Scientist: The starting design is an antibody Fv against a bacterial integron gene cassette protein.

Target: MNTHLDRYEIAELLDKILFETCGIGPESEMLSIALTIDQGVRGADIRELGQRIEAEIGLRNAHMALLGLISQRGQGFTRDDLVDYICRNMAIECLNPRL

Starting design: VH: QVQLVQSGAEVKKPGASVKVSCKASGYIFTFYSIHWVRQAPGQGLEWMGNIYSSAGATNYAEKFKNRVTMTRDTSISTAYMELSRLRSDDTAVYYCARRDVLKGLDYWGQGTLVTVSS VL: DIVMTQSPLSLPVTPGEPASISCRSSQNLFYNNGNTYLEWYLQKPGQSPQLLIYKVSNRASGVPDRFSGSGSGTDFTLKISRVEAEDVGVYYCFQTFDYPLTFGQGTKVEIK

Predicted structure:
């Protein structure tokens, strides 16, 4: 299933969704740290984040994908890692914008 | 509360360049791209290109791609459009607008008149 | 490039009467995510454009419900159920399906 969004549109929309669901601003590059209960992010917030990613960006089963990334990657997953994951799993052209 | 404020009107000679600024306030600048649209006197709207505020990547309409440069400075929430090798048919009002990816160009600047005359 | 064609280009109206503006695209604006990437803008005399409708039929914030959008594929319509004096200006359809993004020619609505 192809998406209309390019990589840069996904990144901007993801940053907005992260802020609105989890209170995570653009300066929080390391999501493995930011998406924790110690930072005030609850399981319901992560569920809403996943629901918004699926509905607005189009990644199927995004909540379970997020939980997998959090558990498997541990301390090393960034905003860019999440964008890359979304692009790989949606077969999006994650290249420079077309002209 | 969301506001885009553009730099003032400019008068240029053919062959010169112009750089129009667009200062954003009332929202998180990196969440929305900035699009540039121009309107020649008595004519319709013409999309010129956009810049992604976070990444700085751009898309340009083919008509402008060899003469336009769009940039931004995230530290002051400001986008810029520079058009070079101006000619008389570049006389127009130049608008910046914020794009909500899920909706559209929901907030527009007031426009900047650029007049190119000999 | 996707060509957007509006009809009519000039639309004289009497206040209180309905108005209808057509927009046709040179290719289908429907994407397989379920969305159709067609927007409507109004530029009132002496003002910047303003967003009226996005994704064919969704009214932007603050837009009165006398404005409605419809259509699919390549054929789209903006309707004003009862035109008011403040509705005068130029209406543009706009596609965001593919780069370059393109406007229609505009439809000038004015009181006759």
């Amino acid at each position: 299933m192809n998406t209309h969004l390019d990589r840069y549109e996904i990144a901007e929309l993801l940053d907005k969704i992260l802020f609105e669901t989890c209170g995570i601003g653009p300066e929080s590059e390391m999501l493995s740290i930011a998406l924790t209960i110690d930072q005030g992010v609850r399981g319901a917030d992560i569920r809403e984040l996943g629901q918004r990613i699926e509905a607005e960006i189009g990644l199927r089963n995004a909540h379970m994908a997020l939980l997998g990334l959090i558990s498997q990657r541990g301390q090393g997953f960034t905003r860019d890692d999440l964008v890359d994951y979304i692009c790989r799993n949606m077969a999006i052209e994650c290249l420079n914008p077309r002209l | 509360q969301v506001q885009l404020v553009q730099s003032g009107a400019e008068v240029k000679k053919p062959g010169a360049s112009v750089k129009v600024s667009c200062k954003a306030s009332g929202y998180i600048f990196t969440f929305y791209s900035i699009h540039w649209v121009r309107q020649a006197p008595g004519q319709g709207l013409e999309w010129m290109g956009n810049i992604y505020s976070s990444a700085g990547a751009t898309n340009y309409a083919e008509k402008f791609k060899n003469r336009v440069t769009m940039t931004r400075d995230t530290s002051i929430s400001t986008a810029y459009m520079e058009l070079s090798r101006l000619r008389s048919d570049d006389t127009a009002v130049y608008y910046c607008a914020r794009r909500d990816v899920l909706k559209g160009l929901d907030y527009w600047g007031q426009g900047t008149l650029v007049t190119v005359s000999s | 490039d996707i060509v957007m064609t509006q009809s009519p280009l000039s639309l004289p109206v009497t206040p209180g009467e309905p108005a209808s503006i057509s927009c046709r695209s040179s290719q289908n604006l429907f994407y397989n995510n379920g969305n159709t990437y067609l927007e409507w803008y109004l530029q009132k005399p002496g003002q910047s454009p303003q967003l009226l409708i996005y994704k064919v039929s969704n009214r932007a914030s603050g837009v009165p419900d006398r404005f409605s959008g419809s259509g699919s594929g390549t054929d789209f319509t903006l309707k004003i159920s009862r035109v008011e004096a403040e509705d005068v200006g130029v209406y543009y359809c706009f596609q965001t399906f593919d780069y370059p993004l393109t406007f229609g020619q505009g439809t000038k609505v004015e009181i006759k």

How does it sit?

Colleague: Every structure and outcome here is a prediction, and real binding may differ. Numbering runs sequentially along each chain. The heavy chain covers a helical stretch of the target: its F31 lies against target D15, K16 and F19, its Y52 hydrogen-bonds to target D6, and its L102 touches target L13 and E56. The light chain meets the target's N-terminal loop around H4.

Scientist: What does the first candidate, heavy-chain S53A+D100V, do?

Colleague: It ranks lower than the start. S53, in CDR-H2, has a backbone hydrogen bond with target E12, which alanine only grazes. D100, in CDR-H3, brushes target K16, while valine makes no lasting contact. Heavy-chain V101 gains target L13, but L102 loses its contacts. Removing polar groups near charged residues may be the cost.

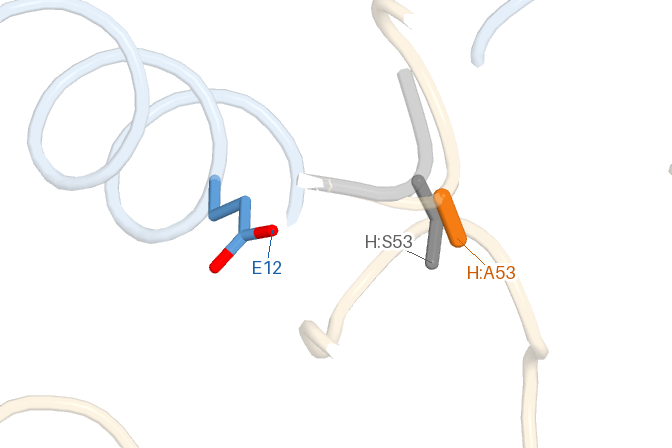
Heavy-chain S53A beside target E12, with the old side chain gray, the new one orange and target residues blue. Dashes in these pictures mark polar contacts in a single prediction; the text goes by what most predictions agree on, which may be fewer bonds.

Scientist: And heavy-chain F31L+Y52F?

Colleague: The modelled interface deteriorates sharply, and the binder can't be placed reliably. Leucine removes the CDR-H1 ring lying against target F19, and phenylalanine lacks the hydroxyl that probably bonds to target D6. Either loss could be responsible.

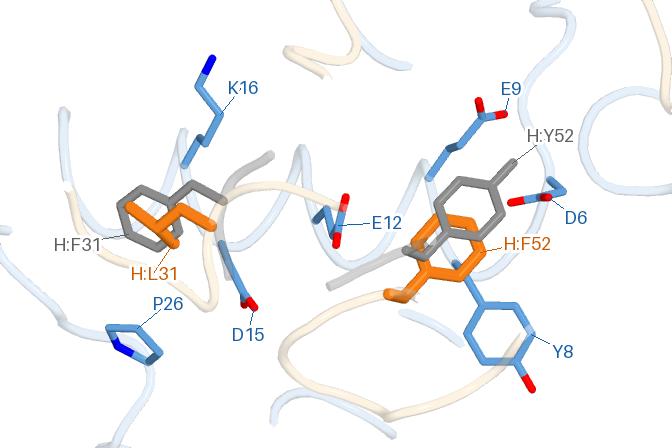
Heavy-chain F31L+Y52F with target D6, Y8, E9, E12, D15 and K16.

Scientist: What about heavy-chain S33T with light-chain F97L?

Colleague: That ranks higher and becomes the best design so far. Threonine, in CDR-H1, keeps the backbone hydrogen bond to target E12 and adds side-chain bonding, perhaps because its methyl group steadies the hydroxyl. Leucine, in CDR-L3, keeps the backbone bond to target H4. Heavy-chain S54 also gains a backbone bond to E12, and V101 reaches target L13. The firmer hold on E12 is a plausible cause, though the swaps aren't separated.

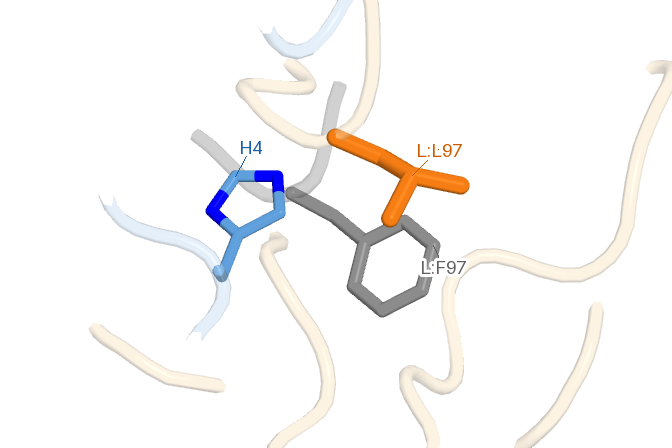
Light-chain F97L beside target H4.

Scientist: From that design, how does heavy-chain Y32I with light-chain T96I fare?

Colleague: Computed binding goes down steeply, with no dependable pose. In the best design so far, Y32 hydrogen-bonds to target K16, which isoleucine's side chain cannot do. T96 bonds to target H4 through the backbone, so any harm there would probably be indirect.

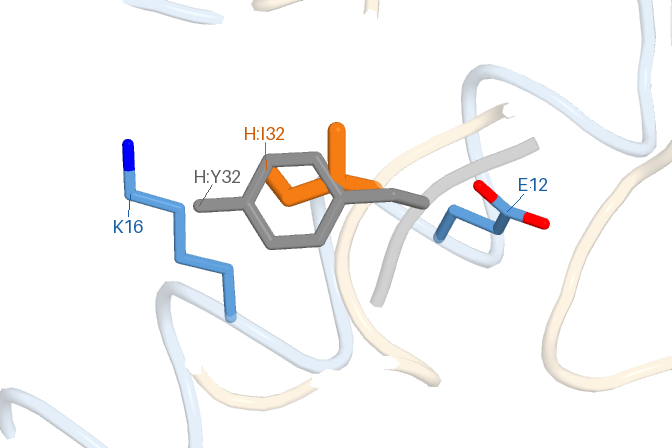
Heavy-chain Y32I near target E12 and K16.

Scientist: Next, heavy-chain T33R with light-chain Y99W?

Colleague: It ranks far worse, and its placement is uncertain. Arginine might seem to suit target E12, but threonine already bonds there at close range, and a long side chain may not fit. Tryptophan adds bulk where Y99 rests against target N96 and R98.

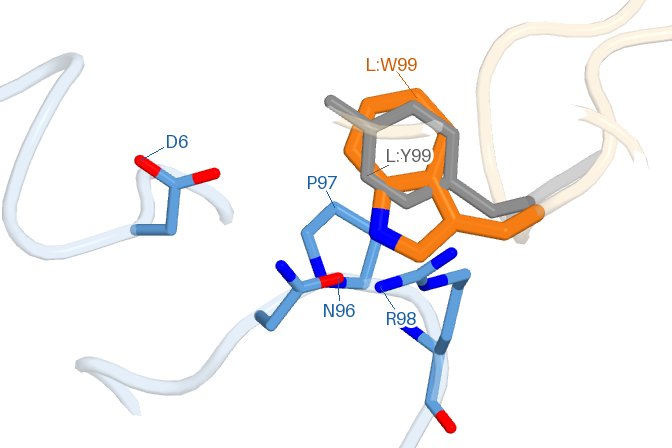
Light-chain Y99W laid onto the earlier design's pose, near target N96, P97 and R98.

Scientist: What happens with heavy-chain S54R+D100E?

Colleague: This candidate ranks much lower, without a trustworthy pose. S54 has a backbone bond to target E12, and arginine could crowd that approach despite its complementary charge. Glutamate keeps the negative charge near target K16 but lengthens the side chain, which might also disturb the fit.

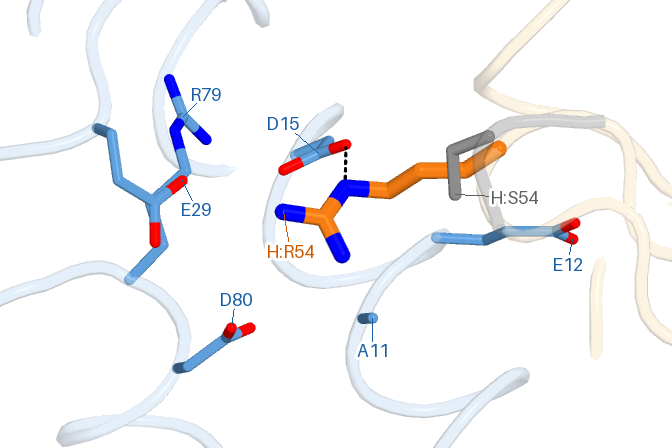
Heavy-chain S54R near target A11, E12 and D15.

Scientist: And heavy-chain I28L+L102R?

Colleague: Computed binding drops a long way, and no clear pose emerges. I28 touches target F19, and leucine changes its branching. L102 sits against target L13 and E56. Arginine could in principle pair with E56, but it may be a poor neighbour for the hydrophobic L13.

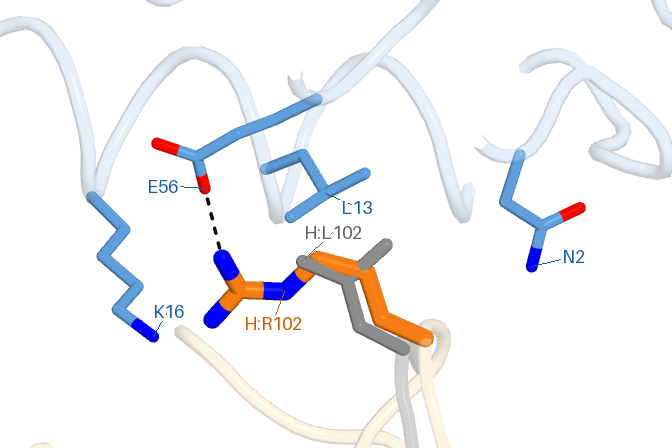
Heavy-chain L102R near target L13, K16 and E56.

Scientist: How about heavy-chain Y32W with light-chain N32Y?

Colleague: The modelled interface deteriorates badly, leaving the binder's position unresolved. Tryptophan is aromatic but lacks the hydroxyl that likely bonds to target K16. Light-chain N32, in CDR-L1, hydrogen-bonds to target N2, and tyrosine may be too large to copy that.

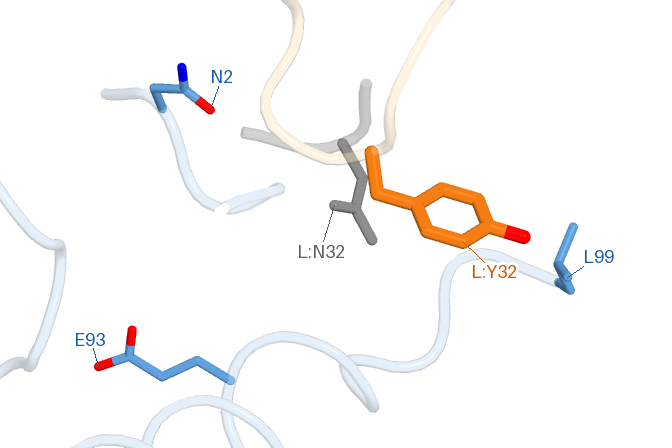
Light-chain N32Y near target N2, E93 and L99.

Scientist: What of heavy-chain Y32R+Y52S?

Colleague: It ranks far below the best design so far, with no reliable placement. Arginine brings positive charge toward target K16. Serine keeps a hydroxyl but is probably too short to reach target D6 or cover Y8, E9 and E12 as Y52 does.

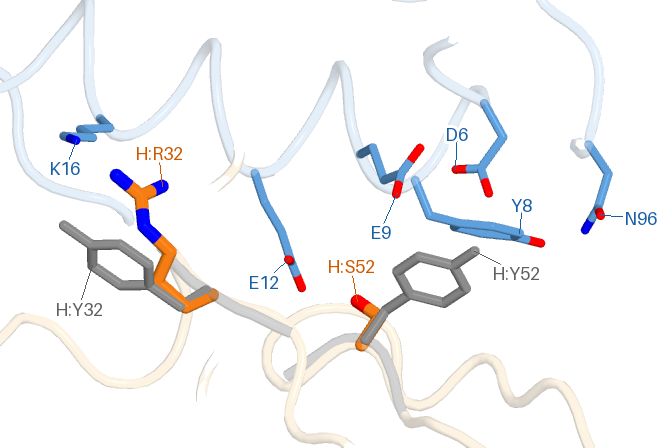
Heavy-chain Y32R+Y52S laid onto the earlier design's pose, near target D6, Y8, E9, E12 and K16.

Scientist: And light-chain Y37W+L97S?

Colleague: This one ranks worse. Tryptophan keeps the contact with target H4 and adds L5, but serine loses the backbone bond to H4. Light-chain Y31 also loses its bond to the backbone of target T3, heavy-chain S54 its bond to E12, and heavy-chain V101 its contact with L13. Phenylalanine and leucine both support the H4 bond at position 97, so a larger hydrophobic side chain may help position that loop.

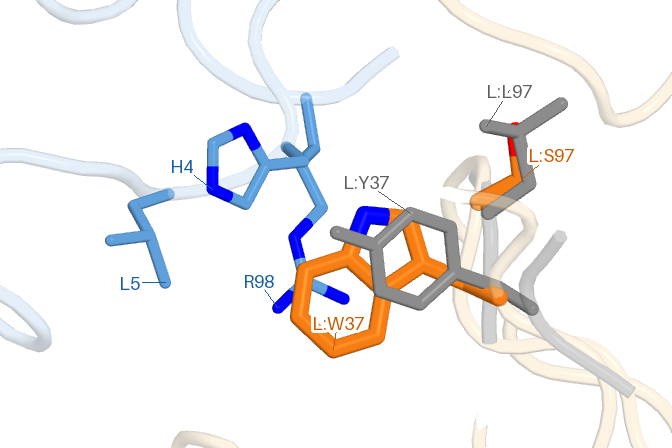
Light-chain Y37W+L97S with target H4, L5 and R98.

Scientist: What does light-chain Y31H+N33D do?

Colleague: The modelled interface improves, making this the best design so far. Both swaps are in CDR-L1. Histidine still lies against target T3 and H4, although tyrosine's bond to the T3 backbone is gone. Position 33 moves its contact from target N2 to T3, and heavy-chain S54 now also nestles against E12. With a hydrogen bond lost, the contacts don't readily explain the gain.

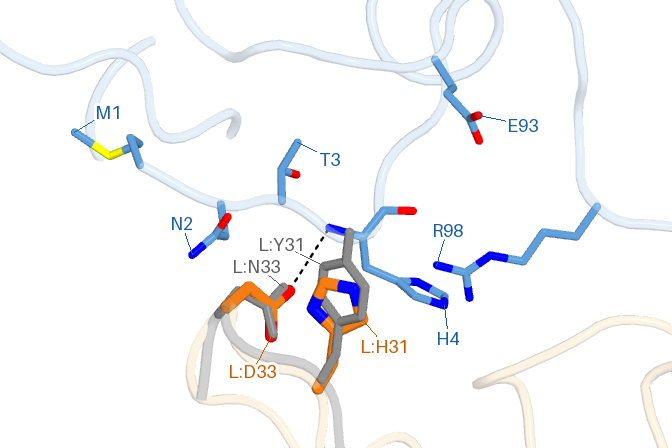
Light-chain Y31H+N33D near target N2, T3 and H4.

Scientist: Building on that, heavy-chain Y52M+L102F?

Colleague: Computed binding falls heavily, and the pose is unreliable. Methionine offers neither Y52's hydroxyl for target D6 nor its ring for Y8 and E9. Phenylalanine keeps position 102 hydrophobic, but may be the wrong shape beside target L13 and E56.

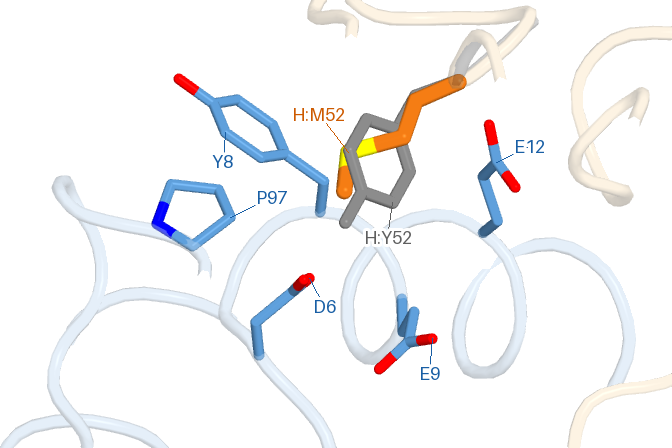
Heavy-chain Y52M laid onto the earlier design's pose, near target D6, Y8 and E9.

Scientist: How does heavy-chain V101M with light-chain N32I come out?

Colleague: It ranks lower. Valine touches target L5, E9 and L13, while methionine trades L5 for E12. Isoleucine still meets target N2, as asparagine does. Heavy-chain S54 no longer rests against E12, and light-chain D33 lets go of T3, suggesting that one swap or both unsettle their neighbours.

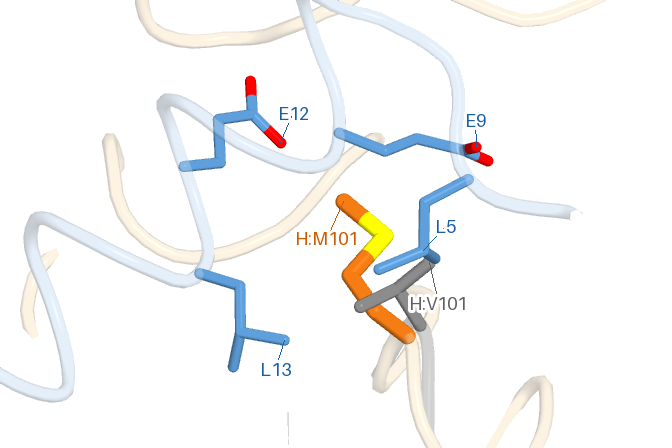
Heavy-chain V101M with target L5, E9, E12 and L13.

Scientist: And heavy-chain F31V with light-chain P100A?

Colleague: It ranks much worse, and the binder shifts on the target. Valine keeps target D15 and K16 but loses F19, so the ring's reach may matter. Neither proline nor alanine touches the target consistently, though removing proline could loosen CDR-L3.

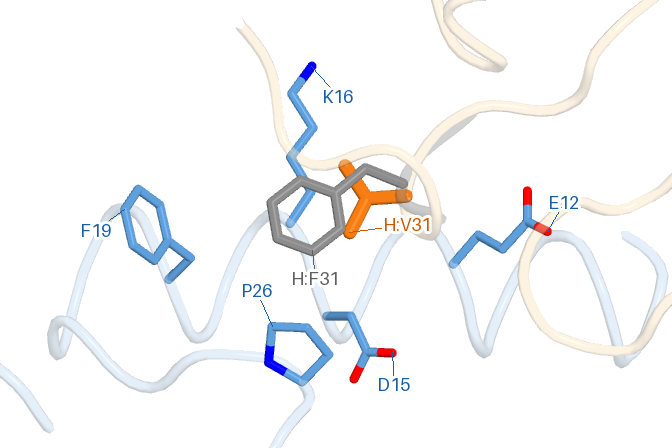
Heavy-chain F31V near target D15, K16 and F19.

Scientist: What about heavy-chain L102I with light-chain Y37R?

Colleague: Computed binding goes far down, with no convincing pose. Isoleucine branches closer to the backbone than leucine, which may spoil the fit against target L13 and E56. Arginine removes the ring resting on target H4. Either could be the cause.

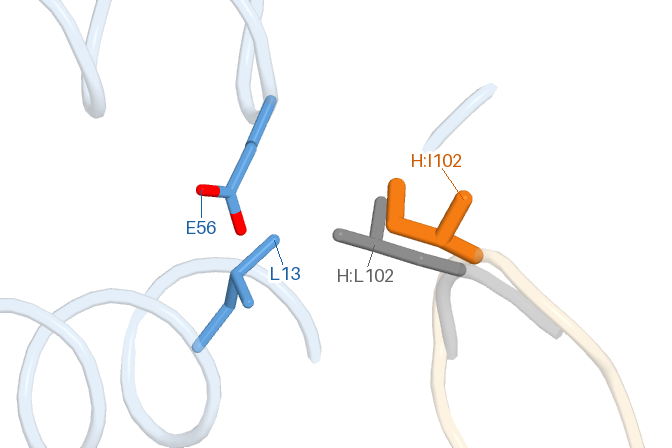
Heavy-chain L102I beside target L13 and E56.

Scientist: Which design is best overall?

Colleague: The one carrying heavy-chain S33T and light-chain Y31H+N33D+F97L. It ranks far higher than the start, and its predicted interface is confident.

Final design: VH: QVQLVQSGAEVKKPGASVKVSCKASGYIFTFYTIHWVRQAPGQGLEWMGNIYSSAGATNYAEKFKNRVTMTRDTSISTAYMELSRLRSDDTAVYYCARRDVLKGLDYWGQGTLVTVSS VL: DIVMTQSPLSLPVTPGEPASISCRSSQNLFHNDGNTYLEWYLQKPGQSPQLLIYKVSNRASGVPDRFSGSGSGTDFTLKISRVEAEDVGVYYCFQTLDYPLTFGQGTKVEIK

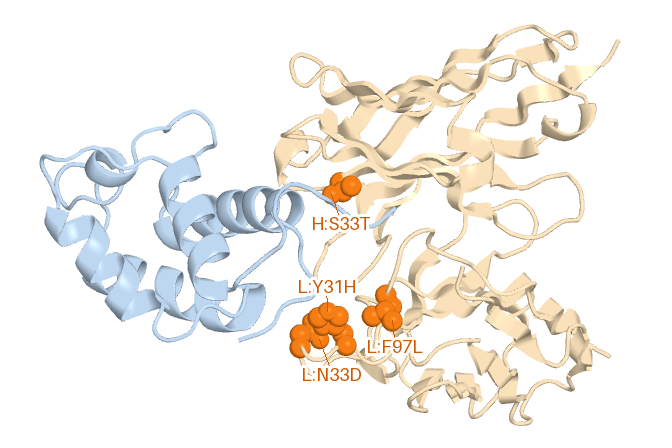
The whole final complex, with the target pale blue, the binder pale orange and side chains that differ from the start as orange spheres.

Scientist: So what does this target want from a binder?

Colleague: The predictions favor small hydroxyl-bearing residues around target E12, where heavy-chain T33, S53 and S54 all make backbone hydrogen bonds. They favor aromatic rings at heavy-chain F31, against target F19, and Y52, which bonds to D6 and covers Y8 and E9. Target K16 takes a hydrogen bond from heavy-chain Y32 and, in the final design, a salt bridge from D100. Target L13 suits the aliphatic heavy-chain V101 and L102.

On the target's N-terminal loop, the predictions favor polar light-chain H31, N32 and D33, a ring at Y37, and backbone bonds from T96 and L97 to H4.

They disfavor arginine at the interface positions tried, even near acidic residues, and replacing heavy-chain F31, Y32, Y52 or L102, even with similar side chains. Because every swap comes paired with another, these preferences for single positions remain inferences.